Side chains at the interface of a minibinder and a nucleotide pyrophosphohydrolase

The starting design was a 91-residue minibinder that laid its first and third helices against a largely helical surface of a nucleotide pyrophosphohydrolase from Weiservirinae. All structures here were modeled rather than measured, so every effect on binding is a prediction.

Target sequence: MRVMAEVDREPVEDSVRKWRSAGRHYAKQAQELVLAIDDEADDLDEESRARRLVDVTTLAALASMYFAMAADVDCFGKLPPAADPADEQ

Starting binder sequence: SIKDEEARKKRAKAWFKKIFKEKVQLAKTRDSNMKKLPKVDFSDLKKDYEKKKKNVEKALKTNDVDLIVKKIFQLYDALINIAESILKNTQ

Computed backbone of the complex, before any changes:
Amino acid sequence: MRVMAEVDREPVEDSVRKWRSAGRHYAKQAQELVLAIDDEADDLDEESRARRLVDVTTLAALASMYFAMAADVDCFGKLPPAADPADEQ
Amino acid sequence: SIKDEEARKKRAKAWFKKIFKEKVQLAKTRDSNMKKLPKVDFSDLKKDYEKKKKNVEKALKTNDVDLIVKKIFQLYDALINIAESILKNTQ
Repeated sequence: MRVMAEVDREPVEDSVRKWRSAGRHYAKQAQELVLAIDDEADDLDEESRARRLVDVTTLAALASMYFAMAADVDCFGKLPPAADPADEQ
Repeated sequence: SIKDEEARKKRAKAWFKKIFKEKVQLAKTRDSNMKKLPKVDFSDLKKDYEKKKKNVEKALKTNDVDLIVKKIFQLYDALINIAESILKNTQ
């Protein structure tokens, strides 16, 4: 997701909505993966289980980061300052 | 008033310092996950993260809330890029 480069082209409400949707998407993926690990427990070797657990924690962190981005912007009522070419030098 | 605006900026800055500390801690927990993928080279992504972290640290020394917010969202992007690389390389 290209958060900083596109911020000044969208209303705040649209970005908050997109970030909350991304957060829900990753949270759902993490939940589904946890359930799949439980369902496959007897068939998974330790290495395969460890890799899936890495994915669970990574998906949860992504969800947390997107929800935090939406909450931060919503709290201050503003997106980050516009990505002005002069400011990005 | 000017005093009210400065108080708002001080509260915002304190909140962003808390958020920054939380994201730095999250990055530390990711080191364990990267070690589980020893064949993947994360060096460029880690360098980008460290650059963004230093930029937030510098911004937090100012009273420029807009700059602090800009740098924190750049740090979020670096953390997201690391997380996405981990997911790509565990599939």

On binder helix 1, A12, W15 and F16 gathered around the target's F76, while L26 and N33 made contact farther along. Helix 3 ran from the target's loop at P80 and P81, across its M69, M65 and L62, to a hydrogen bond between binder T90 and target D55.

The first variant, F73T, changed a helix 3 phenylalanine that touched the target's M4, W19, M69, V73 and P80. With F73T, predicted binding came out far weaker than for the starting design, which remained the running best. The variant could not be placed reliably on the target. Threonine was probably too small and polar to replace a ring among so many hydrophobic neighbors.

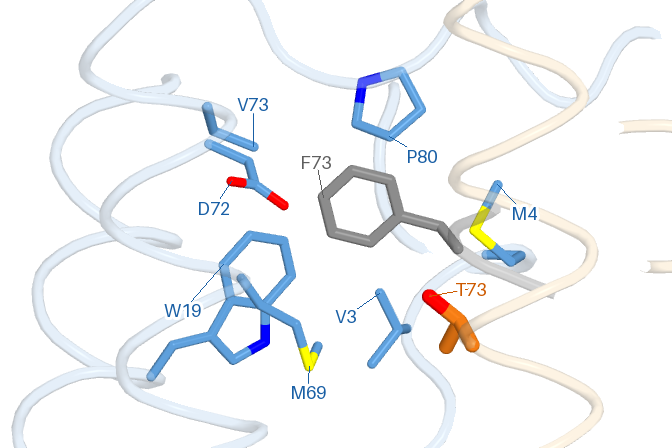
F73T laid onto the earlier pose, with the old side chain in gray, the new one in orange and target residues, including W19, M69, V73 and P80, in blue. The close-ups each come from a single predicted structure, whose polar contacts are dashed; the text goes by what most predictions agree on, which may be fewer bonds.

The next variant combined W15L, Y76W, A83L and E84M. Binder W15 had rested on target D72, C75 and F76, and Y76 had touched target M69 and hydrogen-bonded to D72. A83 had met target L62, while E84 only grazed the surface. The predicted consequence was greatly weakened binding, with no dependable pose. Disturbing two aromatic residues near target D72 was a plausible cause, but the four effects could not be separated.

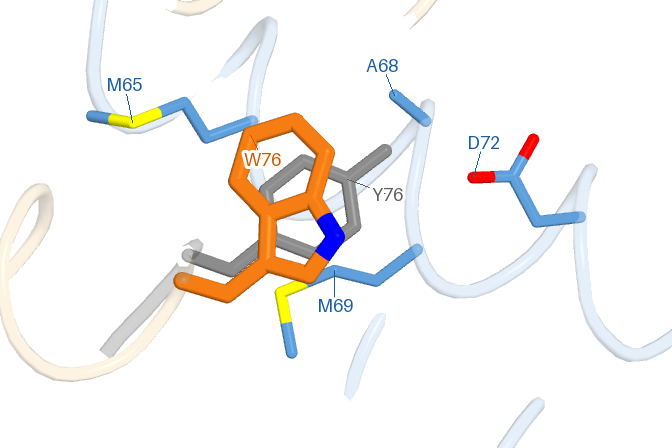
Y76W laid onto the earlier pose, beside target M65, A68, M69 and D72.

R30N replaced a helix 1 arginine that only brushed the target's T58, A61, L62 and M65. The mutation made predicted binding far stronger, and this variant became the running best. N30 itself hardly reached target M65, but the binder shifted. Its T29 met target A61, N33 hydrogen-bonded to target T58, and K36 met target V54, while W15 and L26 lost their packing against target D72 and A61, respectively. Removing a long, charged side chain may have let the helix settle more comfortably against this mostly nonpolar patch.

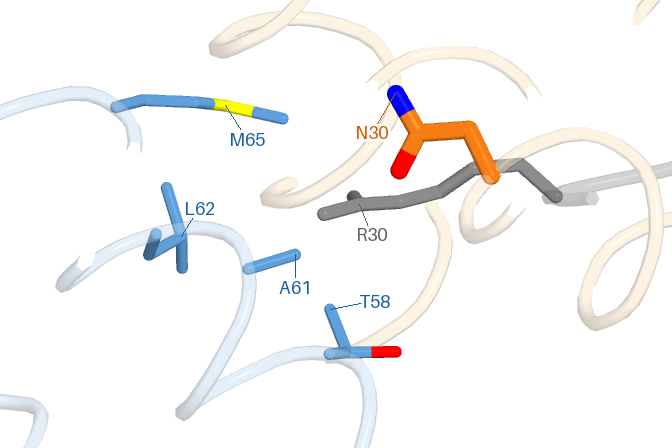
R30N with target T58, A61, L62 and M65.

K52R, K70Q, F73P and I80R came together. Binder K52, on helix 2, had formed a salt bridge with target E88, and K70 another with target D87. F73 had filled the site around target W19, and I80 had lain against target L62, M65, Y66 and M69. For modeled binding, the combination was severely detrimental. The pose moved, R52, Q70 and P73 held no lasting contacts, and R80 kept only target L62 and Y66. Lost salt bridges, a proline within a helix and a charge on a hydrophobic surface could all have contributed.

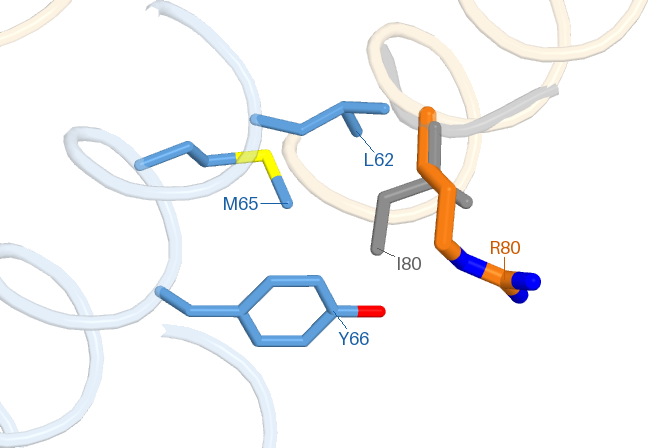
I80R near target L62, M65 and Y66, with the old binder laid onto the new pose.

I19R changed a helix 1 isoleucine that leaned on the target's D72 and F76. The variant was predicted to bind more strongly, so I19R joined R30N in the running best. The arginine lay against target A68 and formed a salt bridge with D72. Binder W15 and F16 also gained contacts with that aspartate, though some contacts elsewhere were lost. The benefit may have come from this local rearrangement as much as from the charge pair.

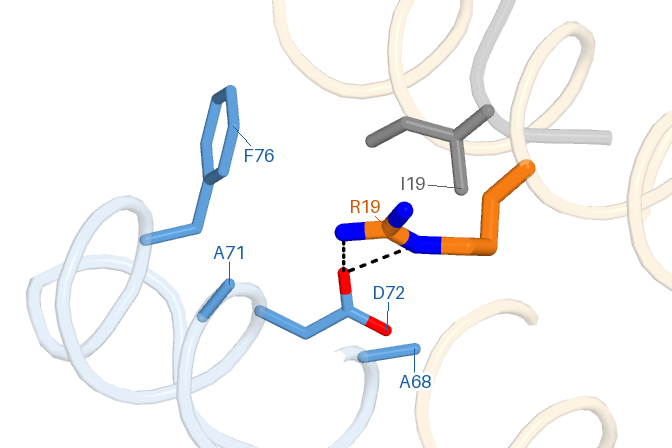
I19R with target A68, A71, D72 and F76.

R8K swapped one positive residue for another early in helix 1, where the arginine had no persistent contact with the target. With R8K, computed binding came out about equal to the running best, and the mutation was not kept. The lysine found no steady partner either, which probably explained the indifference.

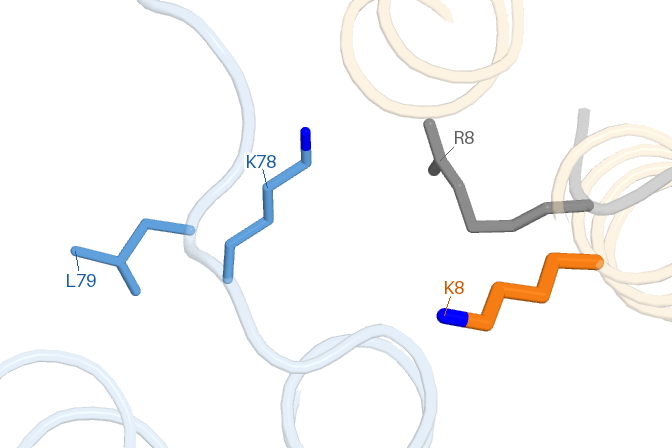
R8K with target K78 and L79.

L26I altered the helix 1 leucine lying on the target's A61 and M65. The predicted consequence was preserved binding, and the running best stood. Isoleucine touched the same residues, suggesting that this hydrophobic spot accepted either branching pattern.

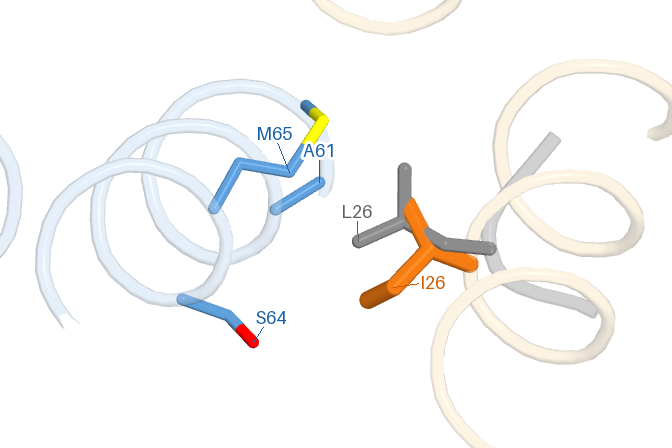
L26I with target A61, S64 and M65.

A83W put a tryptophan on helix 3 where alanine had touched only the target's L62. It made predicted binding no different to speak of and was set aside. The ring reached target T58, A61, L62 and M65, but binder L26 lost target M65, and N33 lost its hydrogen bond to target T58. The gains and losses may have canceled.

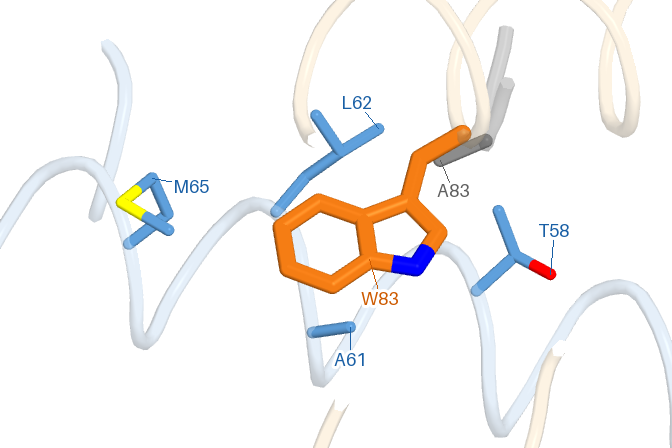
A83W with target T58, A61, L62 and M65.

A83L replaced the same alanine beside target L62 with leucine. For modeled binding, the mutation was neutral, and alanine stayed. Leucine covered target T58, A61 and L62, and again the bond from binder N33 to target T58 disappeared. Extra bulk here seemed to trade one contact for another. The result also made A83L a less likely culprit in the earlier combination that included it.

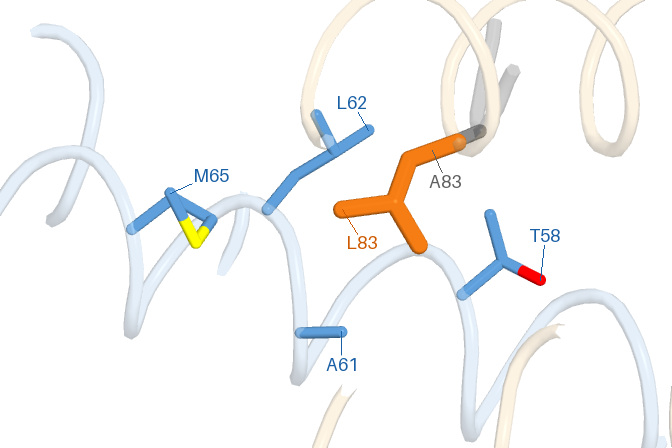
A83L with target T58, A61, L62 and M65.

A12K placed a lysine on helix 1 where alanine had sat against the target's F76. The variant was expected to bind about as strongly as the running best and was not carried forward. K12 only skimmed target C75 and F76, while binder D66 picked up a contact with F76, perhaps making up the difference.

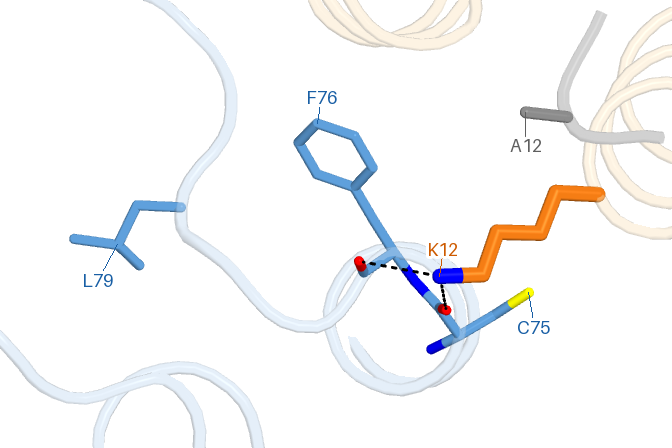
A12K with target C75, F76 and L79.

Y76V removed the helix 3 tyrosine that pressed on the target's M69 and hydrogen-bonded to its D72. With Y76V, predicted binding came out far weaker than for the running best, and no trustworthy pose emerged. Valine has neither the ring nor the hydroxyl, so it probably gave up both interactions, although this variant could not show which mattered more.

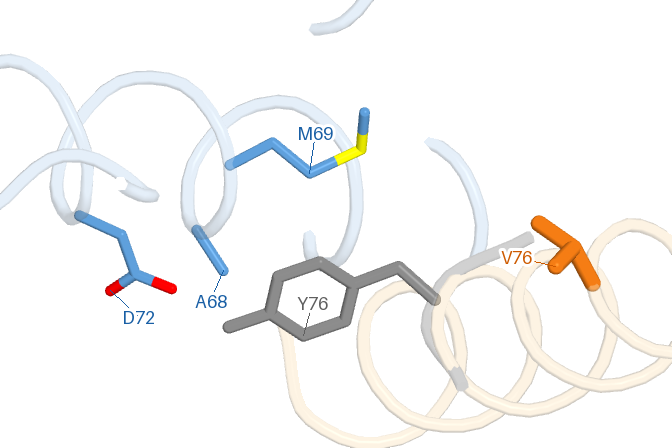
Y76V laid onto the earlier pose, beside target A68, M69 and D72.

Another variant combined A12L, K23L and L26I on helix 1 with L79M on helix 3. A12 had touched target F76, and K23 had hydrogen-bonded to target S64. K23, L26 and L79 had all met target M65, with L26 also on A61. The predicted consequence was strengthened binding, and all four entered the running best. L12 spanned target C75 and F76, L23 lost the hydrogen bonds and barely reached target M65, and I26 and M79 kept their predecessors' partners. Binder W15, R19 and T29 added packing too. A better hydrophobic fit was a reasonable explanation, but no single mutation could take the credit, and L26I alone had been neutral.

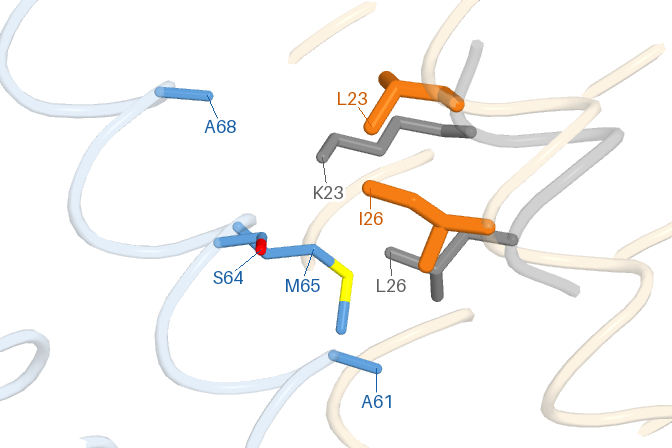
L26I and K23L with target A61, S64, M65 and A68.

V69M lengthened a helix 3 side chain that touched the target's F76 and P80. It left computed binding essentially no different, so valine was retained. The methionine kept both partners and added target V73. The extra contact did not explain the unchanged outcome.

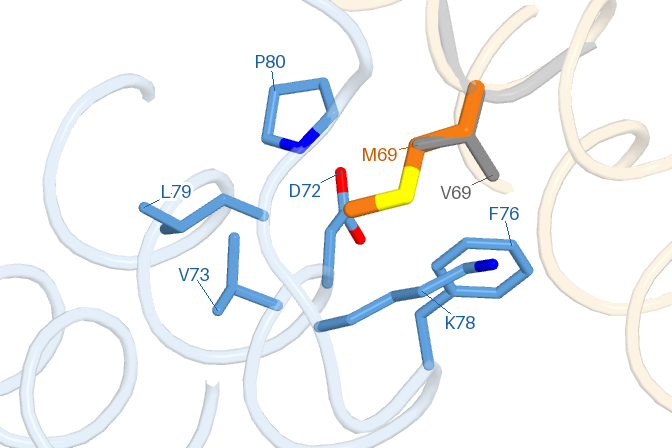
V69M with target V73, F76 and P80.

T90S trimmed a threonine at the end of helix 3 that lay against the target's V54 and D55 and hydrogen-bonded to the latter. For predicted binding, the mutation was neutral, and it was not adopted. Serine kept the hydrogen bond without the packing, suggesting that threonine's methyl group added little.

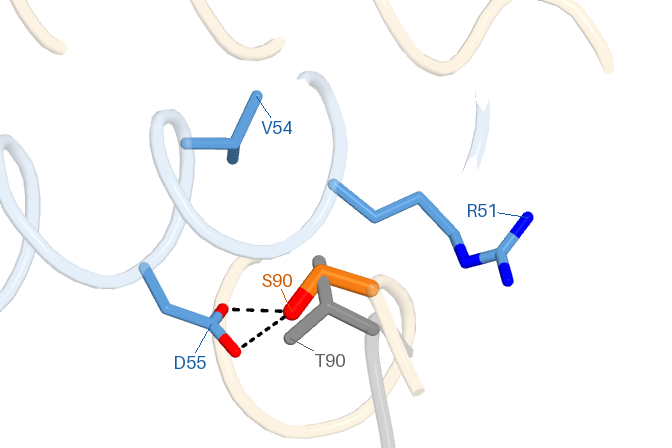
T90S with target R51, V54 and D55.

T90W exchanged that same threonine, with its hold on target V54 and D55, for a large ring. The variant was predicted to bind about as strongly, leaving the running best unchanged. Tryptophan rested on target R51 and D55 without the hydrogen bond. Either the new packing compensated or this end of the helix carried little of the load.

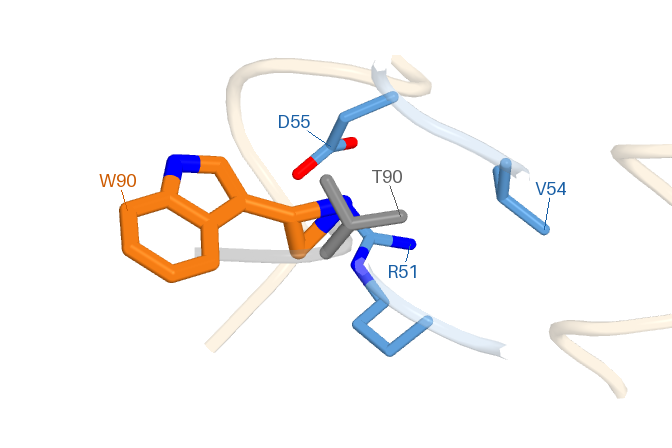
T90W with target R51, V54 and D55.

R19L removed the binder arginine that touched target A68 and formed the salt bridge with D72. With R19L, modeled binding came out about equal to the running best, which kept its arginine. Leucine scarcely reached either residue, while binder F73 gained packing on target V73, and Y76 on target D72. The salt bridge thus appeared dispensable in this background, even though I19R had helped an earlier design.

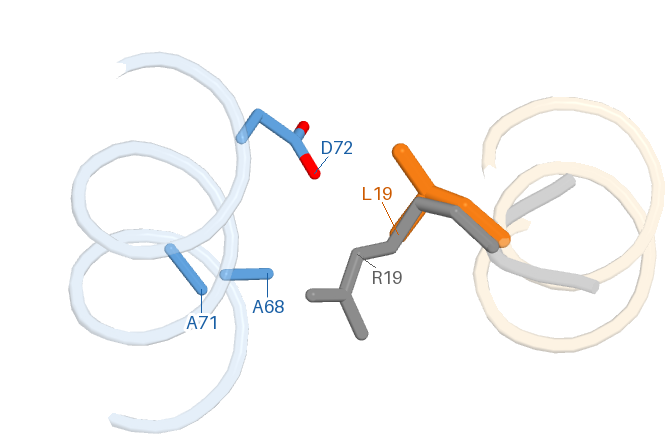
R19L with target A68, A71 and D72.

R19L and T90S were then combined with F73Q and I86L. R19 had paired with target D72 and T90 with target D55, while F73 had nestled among target W19, M69, D72 and P80, and I86 had touched target T58. The predicted consequence was sharply weakened binding, without a credible pose. Since R19L and T90S had each been neutral alone, suspicion fell on F73Q, in line with F73T. A contribution from I86L, or from the mutations acting together, could not be excluded.

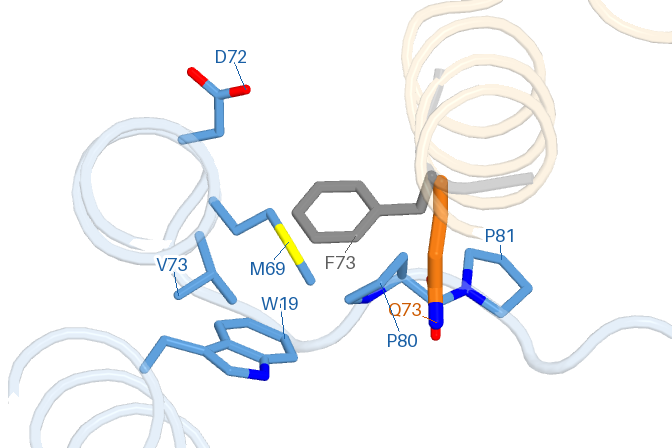
F73Q laid onto the earlier pose, beside target W19, M69, D72 and P80.

The best design overall carried A12L, I19R, K23L, L26I, R30N and L79M. It was predicted to bind far more strongly than the starting design, and its interface was modeled with confidence.

Final binder sequence: SIKDEEARKKRLKAWFKKRFKELVQIAKTNDSNMKKLPKVDFSDLKKDYEKKKKNVEKALKTNDVDLIVKKIFQLYDAMINIAESILKNTQ

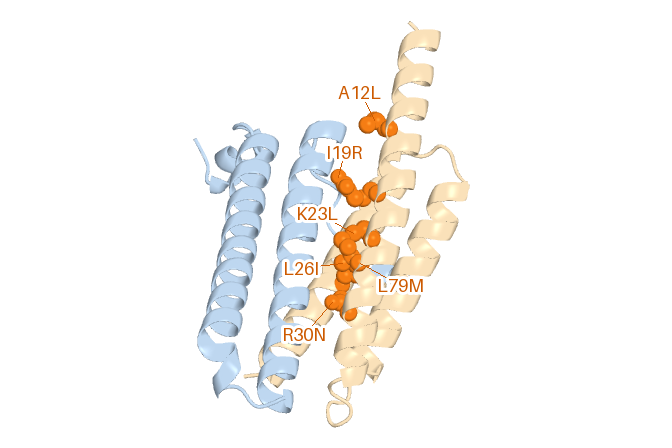
The whole final complex, with the target in pale blue, the binder in pale orange and the side chains that differ from the start as orange spheres.

For this target, the predictions favored two aromatic anchors on binder helix 3: a phenylalanine at 73, among the target's W19, M69 and P80, and a tyrosine at 76, covering target M69 and hydrogen-bonding to D72. Every variant that replaced either fared far worse. The best design continued that face with hydrophobic residues at 79, 80, 83, 86 and 87, along the target surface from T58 to M69. On helix 1, it kept W15 and F16 beside target D72 and held nonpolar residues at 12, 23 and 26, although the gain from those three was seen only as a group with L79M.

The predictions also favored asparagine over arginine at binder position 30, the one single mutation that brought a large gain. At 19 they preferred arginine to isoleucine, though leucine later served about as well. Binder positions 8, 69, 83 and 90 tolerated the substitutions tried, and added bulk at the last three brought no predicted benefit. The main things to avoid were small or polar replacements for the aromatic anchors and, on the less direct evidence of combined mutations, a proline in helix 3 or a charge at position 80.